# A nanobody against a clostridial calycin

How can one protein grip both grease and polar groups? The site on our target, a calycin from Clostridia, sets methionines, isoleucines and aromatic rings beside amides, charges and exposed backbone. A binder must cover the former without stranding the latter, since burying a polar group without a partner costs energy.

The target: MEVKINIQTIQYNEYGERNVIKVKATGTLYEKKDNTYVLYKEKEDGKETTTSIKIESNKVTIKRFGEINSTMIFKTNQTINSNYATPQGMFVVETKTTKLNIENKEDIIIDIDYDIQIMDMFRGRNIIKINIYNYSV

The starting nanobody: DVQLVESGGGVVQPGGSLRLSCVASGYISIGVIMGWYRQAPGKEREKVAHIYFNGGTDYADSAKGRFTISRDESKNTVYLQMNSLRPEDTAAYYCRAQQGIPGPSYWGQGTLVTVSS

Co-folded model of the target and the binder:
Amino acid sequence: MEVKINIQTIQYNEYGERNVIKVKATGTLYEKKDNTYVLYKEKEDGKETTTSIKIESNKVTIKRFGEINSTMIFKTNQTINSNYATPQGMFVVETKTTKLNIENKEDIIIDIDYDIQIMDMFRGRNIIKINIYNYSV
Amino acid sequence: DVQLVESGGGVVQPGGSLRLSCVASGYISIGVIMGWYRQAPGKEREKVAHIYFNGGTDYADSAKGRFTISRDESKNTVYLQMNSLRPEDTAAYYCRAQQGIPGPSYWGQGTLVTVSS
Repeated sequence: MEVKINIQTIQYNEYGERNVIKVKATGTLYEKKDNTYVLYKEKEDGKETTTSIKIESNKVTIKRFGEINSTMIFKTNQTINSNYATPQGMFVVETKTTKLNIENKEDIIIDIDYDIQIMDMFRGRNIIKINIYNYSV
Repeated sequence: DVQLVESGGGVVQPGGSLRLSCVASGYISIGVIMGWYRQAPGKEREKVAHIYFNGGTDYADSAKGRFTISRDESKNTVYLQMNSLRPEDTAAYYCRAQQGIPGPSYWGQGTLVTVSS
């Protein structure tokens, strides 16, 4: 089933500097057993990234395949260490989900608030709102 | 937000050298991928070089052996040393940063390099 994806991410570094990212994409939604999956692609200067969002009752997994391969797992009050891959090596990302809200009805609305640390290079906080809908209308 | 400021462009004779600098500030001070791209008139923007979080590098074929990307983490600065410059290296050169988390790359405004024969 074809869907539209709107994602807003508000980001803060450890010094309080703010950044806002907005993504609009078209993708595919399918269901497998009790889980909902959403796939979409993005292009930037000839580089393609494929994103997979797996939606469970109390857990969201976001995988990305492209220049950087990553898996992000969001579950309230869980700290996850993940290895992200680049063409020249892997780096460690730690995430701690402080808030996860999932509304999986006609529209899918996901709110995620999490802390992130990229090795010893970066610390921050991200607030994500994902809206997935199919009113082509 | 994120700012990348390039400098060091100019006019140089074939066979000459230039060193480009890119200073990052704001939300991102060091990206997991930092890079240089270029766009000649009438062409698409193309990769010149990347430097990664661990110091690993890669280069476009047109740059190998002539250009060197490097980073000074203490100053949030990425460099491109360009040697043995040719007229076909004439382009606007752009700094790129990618944080390694979901989101776009960030780009500077560019610095112009002209290699006059």

All structures here are computed, and each mutation's effect is inferred from a model's view of the interface, not measured. Numbering runs sequentially along each chain, not by an antibody scheme. Each trial mutates the incumbent, the best design so far.

## The binder's CDR1 and CDR3 loops

Trial 1. Is lysine in place of the binder's Tyr27, in CDR1, bad news for binding?

Prediction: Yes, very bad news. Tyrosine hydrogen-bonds to the target's Gln11 and Asn13 and lies against Tyr12, Asn19 and Phe122. With lysine, the model cannot settle on a reliable complex, so we can only suspect that the broad ring is missed.

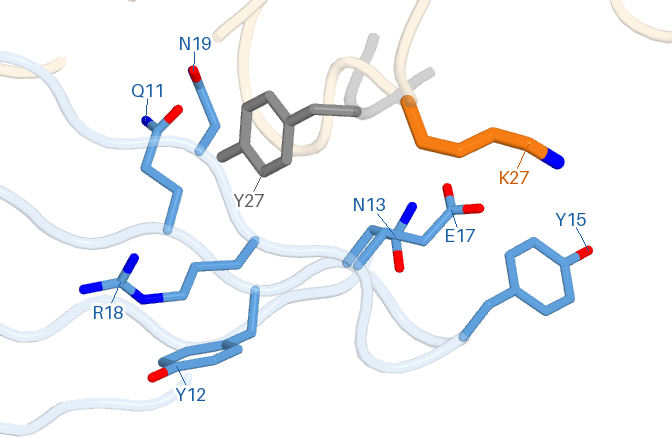
Lysine in place of Tyr27 near the target's Gln11, Tyr12 and Asn13, with the old side chain gray, the new one orange and target residues blue. In every panel, a dashed line is a polar contact in that particular model; the description keeps to bonds found in a majority of the models.

Trial 2. Would tyrosine in place of the binder's Gly103, in CDR3, be a step backward?

Prediction: No, more like standing still. Glycine grazes the target's Ile21, whereas tyrosine rests on Arg64. But the binder's Pro102 loses the target's Arg64 and Met72, so the ring may merely trade one contact for another.

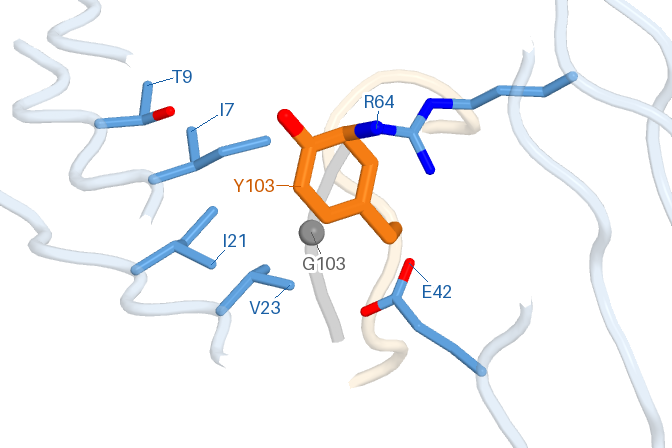
Tyrosine in place of Gly103, with the target's Ile21 and Arg64.

Trial 3. What does phenylalanine in place of the binder's Pro102 do to affinity?

Prediction: It lowers it. Phenylalanine keeps proline's contacts with the target's Arg64 and Met72 and adds Ile62, yet the binder's CDR2 loses contacts with the target's Gln88, Gly89 and Met90. A local gain apparently has a distant cost.

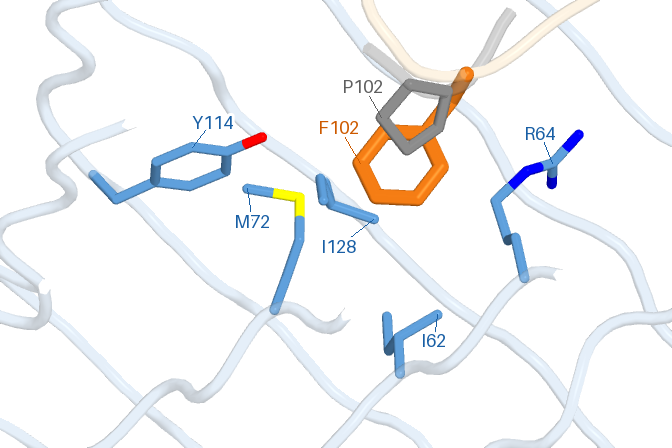
Phenylalanine in place of Pro102, with the target's Ile62, Arg64 and Met72.

## CDR2 and the target's loops

Trial 4. True or false: leucine in place of the binder's Thr57 would outperform the incumbent.

Prediction: False, they tie. Both residues hydrogen-bond to the target's Gln88 through their backbone, which leucine supplies as readily as threonine.

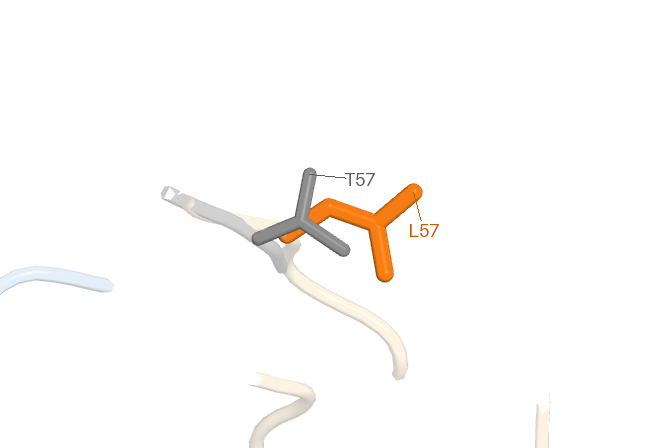
Leucine in place of Thr57, with no target residue near enough to draw.

Trial 5. May I ask whether proline in place of the binder's Phe53 is bad news?

Prediction: Neither good nor bad. Phenylalanine spreads over the target's Gly89, Met90, Phe91, Met119 and Met121. Proline keeps only Phe91 and adds Ile118, so this greasy patch seems not to require an aromatic ring.

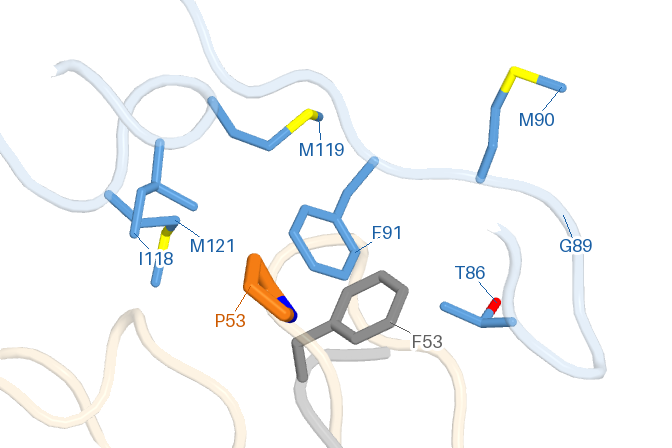
Proline in place of Phe53, with the target's Phe91, Ile118 and nearby methionines.

Trial 6. Would leucine in place of the binder's Phe53 set us back?

Prediction: No, it is a step forward. Leucine gives up the target's Gly89 and Met90, holds Phe91, Met119 and Met121, and reaches Ile118. The binder's Val32 also gains the target's Tyr84 and Ile118, suggesting that a smaller hydrophobic side chain lets its neighbours approach. This design becomes the incumbent.

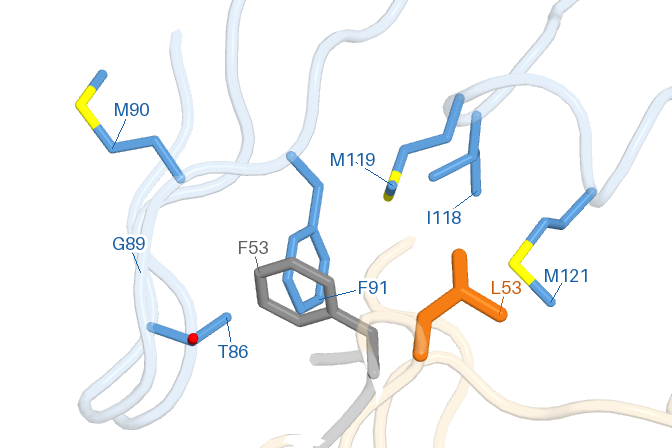
Leucine in place of Phe53, with the target's Phe91, Ile118, Met119 and Met121.

Trial 7. What does valine in place of the binder's Leu53 do to affinity?

Prediction: It raises it. Valine touches the same target residues as leucine, while the binder's Asn54 gains a hydrogen bond to the backbone of the target's Met90. Although a few contacts elsewhere disappear, the shorter side chain may seat CDR2 more snugly. We carry Val53 forward in the new incumbent.

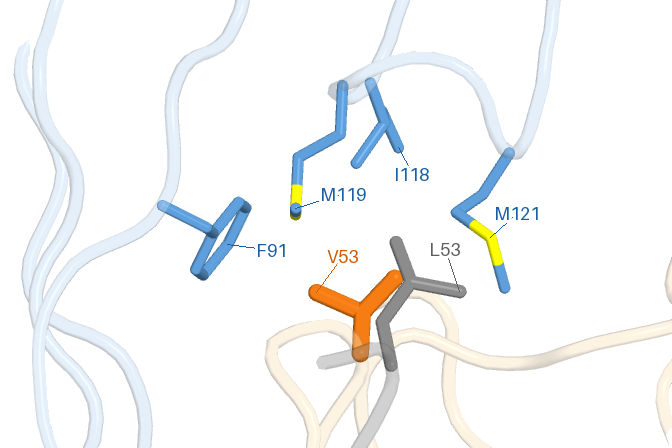
Valine in place of Leu53, with the target's Phe91, Ile118, Met119 and Met121.

## Around the target's Gln11

Trial 8. True or false: leucine in place of the binder's Pro102 would beat the incumbent.

Prediction: False, it falls far behind. In this incumbent, proline sits on the target's Thr9, its backbone hydrogen-bonded to Gln11. Leucine moves over to Ile62, Arg64 and Met72, and the binder's Tyr27 also loses its bond to Gln11. Proline's rigidity may be what keeps CDR3 in position.

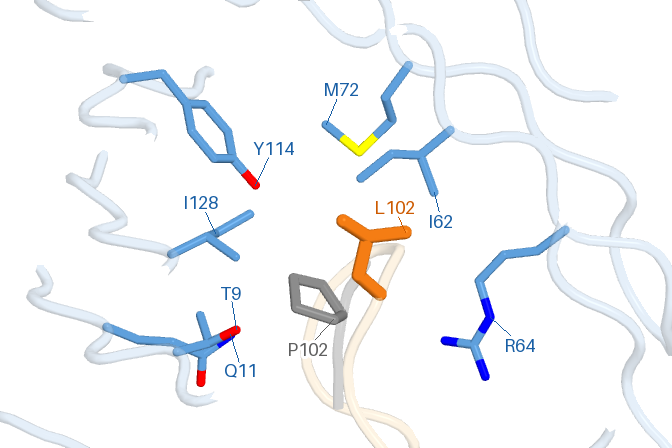
Leucine in place of Pro102, with the target's Thr9, Gln11, Arg64 and Met72.

Trial 9. Is serine in place of the binder's Tyr27 bad news?

Prediction: Yes, binding suffers greatly. Serine only brushes the target's Asn13 and Glu17, and tyrosine's packing and hydrogen bonds are gone. A hydroxyl evidently achieves little without the ring that gives it reach.

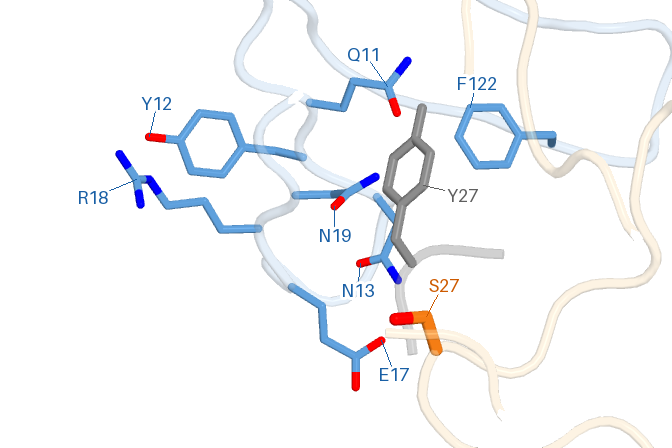
Serine in place of Tyr27, with the target's Gln11, Asn13 and Glu17.

Trial 10. Would asparagine in place of the binder's Tyr27 be a step backward?

Prediction: Yes, binding worsens, though less than with serine. Asparagine still packs against the target's Asn13 and Asn19, but lets go of Gln11, Tyr12 and Phe122. It probably replaces only part of the ring's flat surface.

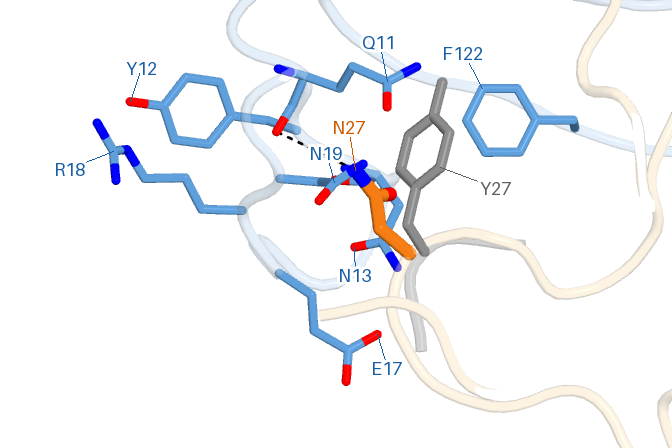
Asparagine in place of Tyr27, with the target's Asn13, Asn19 and Phe122.

## CDR2 and CDR3 along the hydrophobic patch

Trial 11. What does aspartate in place of the binder's Asn54 do to affinity?

Prediction: It lowers it. Asparagine hydrogen-bonds to the backbone of the target's Gln88 and Met90, whereas aspartate merely rests on Met119. Their shapes are alike, but a charged carboxylate cannot donate hydrogen bonds to backbone carbonyls, which likely explains the loss.

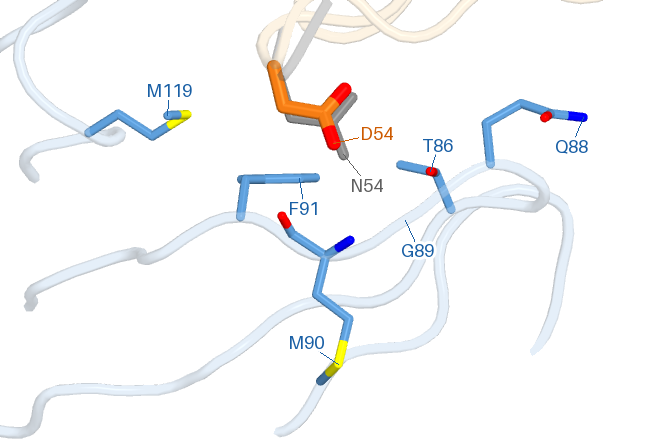
Aspartate in place of Asn54, with the target's Gln88, Met90 and Met119.

Trial 12. True or false: isoleucine in place of the binder's Pro102 would outperform the incumbent.

Prediction: False, it underperforms badly. Isoleucine abandons the target's Thr9 and Gln11 for Met72, and the binder's Val53 loses the target's Met119. As with phenylalanine and leucine, greasy bulk seems a poor substitute for proline's constraint on the backbone.

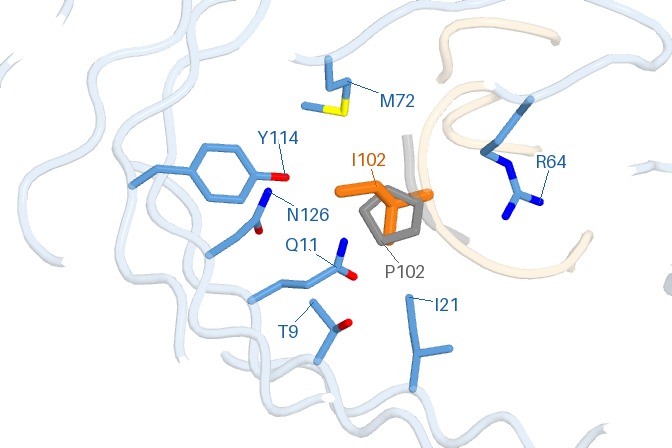
Isoleucine in place of Pro102, with the target's Thr9, Gln11 and Met72.

Trial 13. With Val53 now present, is leucine in place of the binder's Thr57 bad news?

Prediction: Neither good nor bad. Threonine by now scarcely reaches the target's Gln88, and leucine does no more. The binder's Asp58 slips off Gln88 at no evident cost.

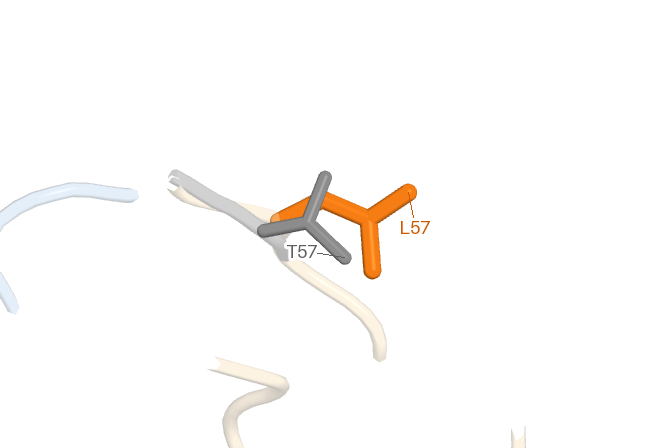
Leucine in place of Thr57, again with no target residue within drawing range.

Trial 14. Would glutamine in place of the binder's Thr57 be a step backward?

Prediction: No, we stay level. The longer polar side chain, like threonine, only skims the target's Gln88. This position appears too peripheral for its chemistry to matter much.

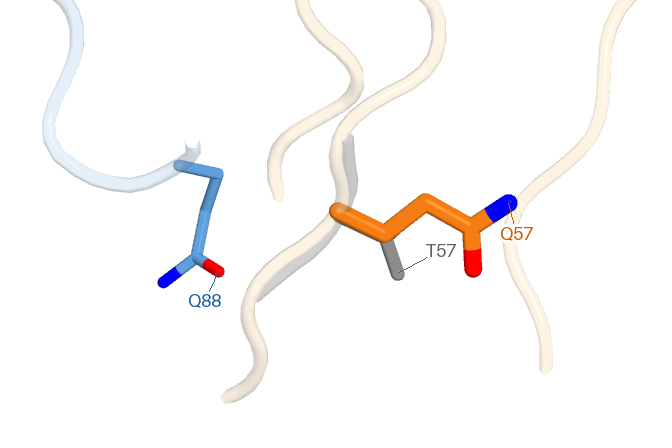
Glutamine in place of Thr57, with the target's Gln88.

Trial 15. What does threonine in place of the binder's Tyr52 do to affinity?

Prediction: It lowers it sharply. Tyrosine covers the target's Thr86, Pro87 and Gln88. Threonine misses Pro87, and the binder's Asn54 loses its bond to the target's Gln88 backbone. Aromatic rings stack well on proline, and this one may also steady CDR2.

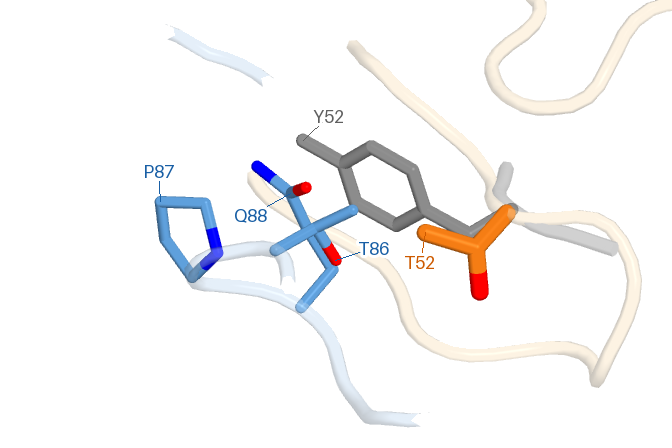
Threonine in place of Tyr52, with the target's Thr86, Pro87 and Gln88.

Trial 16. True or false: phenylalanine in place of the binder's Asn54 would beat the incumbent.

Prediction: False, it trails by a wide margin. The ring packs on the target's Gln88, Gly89 and Phe91 but forfeits asparagine's bonds to the backbone. Read alongside aspartate, this suggests a need for a small hydrogen-bond donor.

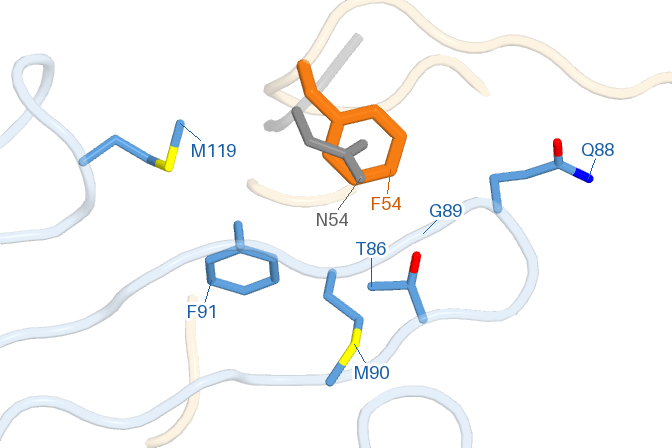
Phenylalanine in place of Asn54, with the target's Gln88, Gly89 and Phe91.

Trial 17. Is methionine in place of the binder's Ile101, in CDR3, bad news?

Prediction: Yes, the loss is large. Isoleucine nestles among the target's Met72, Tyr84, Phe91 and Ile116, while methionine retains only Ile116. Both are hydrophobic, so the branched shape probably matters.

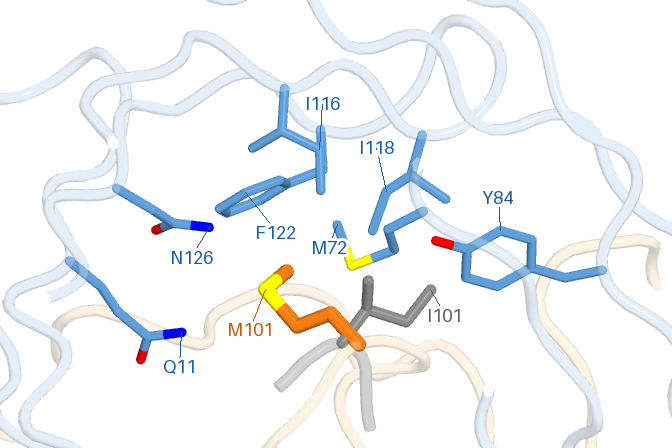
Methionine in place of Ile101, with the target's Met72, Tyr84 and Ile116.

## What this target wants

The best design overall comes from trial 7 and differs from the start only by valine in place of Phe53. Its interface is modelled with confidence, though whether it really binds is unknown.

Its sequence: DVQLVESGGGVVQPGGSLRLSCVASGYISIGVIMGWYRQAPGKEREKVAHIYVNGGTDYADSAKGRFTISRDESKNTVYLQMNSLRPEDTAAYYCRAQQGIPGPSYWGQGTLVTVSS

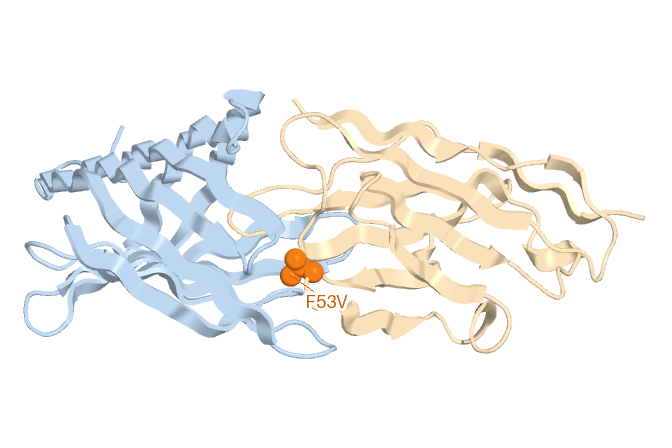
The whole final complex, with the target pale blue, the binder pale orange and the changed side chain, Val53, as orange spheres.

On the greasy surface, the predictions favor compact, branched side chains: the binder's Val53 against the target's Phe91, Ile118, Met119 and Met121, and the binder's Ile101 against the target's Met72, Tyr84, Phe91 and Ile116. On the more polar margins they favor tyrosines, at binder position 27 over the target's Gln11 to Asn13 and at position 52 over Thr86 to Gln88. They also favor keeping the binder's Asn54 to bond with the target's backbone and its Pro102 to shape CDR3. Binder positions 57 and 103 tolerate the mutations tried.

What should we avoid? The predictions argue against removing either tyrosine ring, putting an acid or an aromatic at 54, or swapping Ile101 for a flexible chain. They also discourage larger hydrophobic residues at 102, where new contacts nearby come with losses elsewhere in the interface.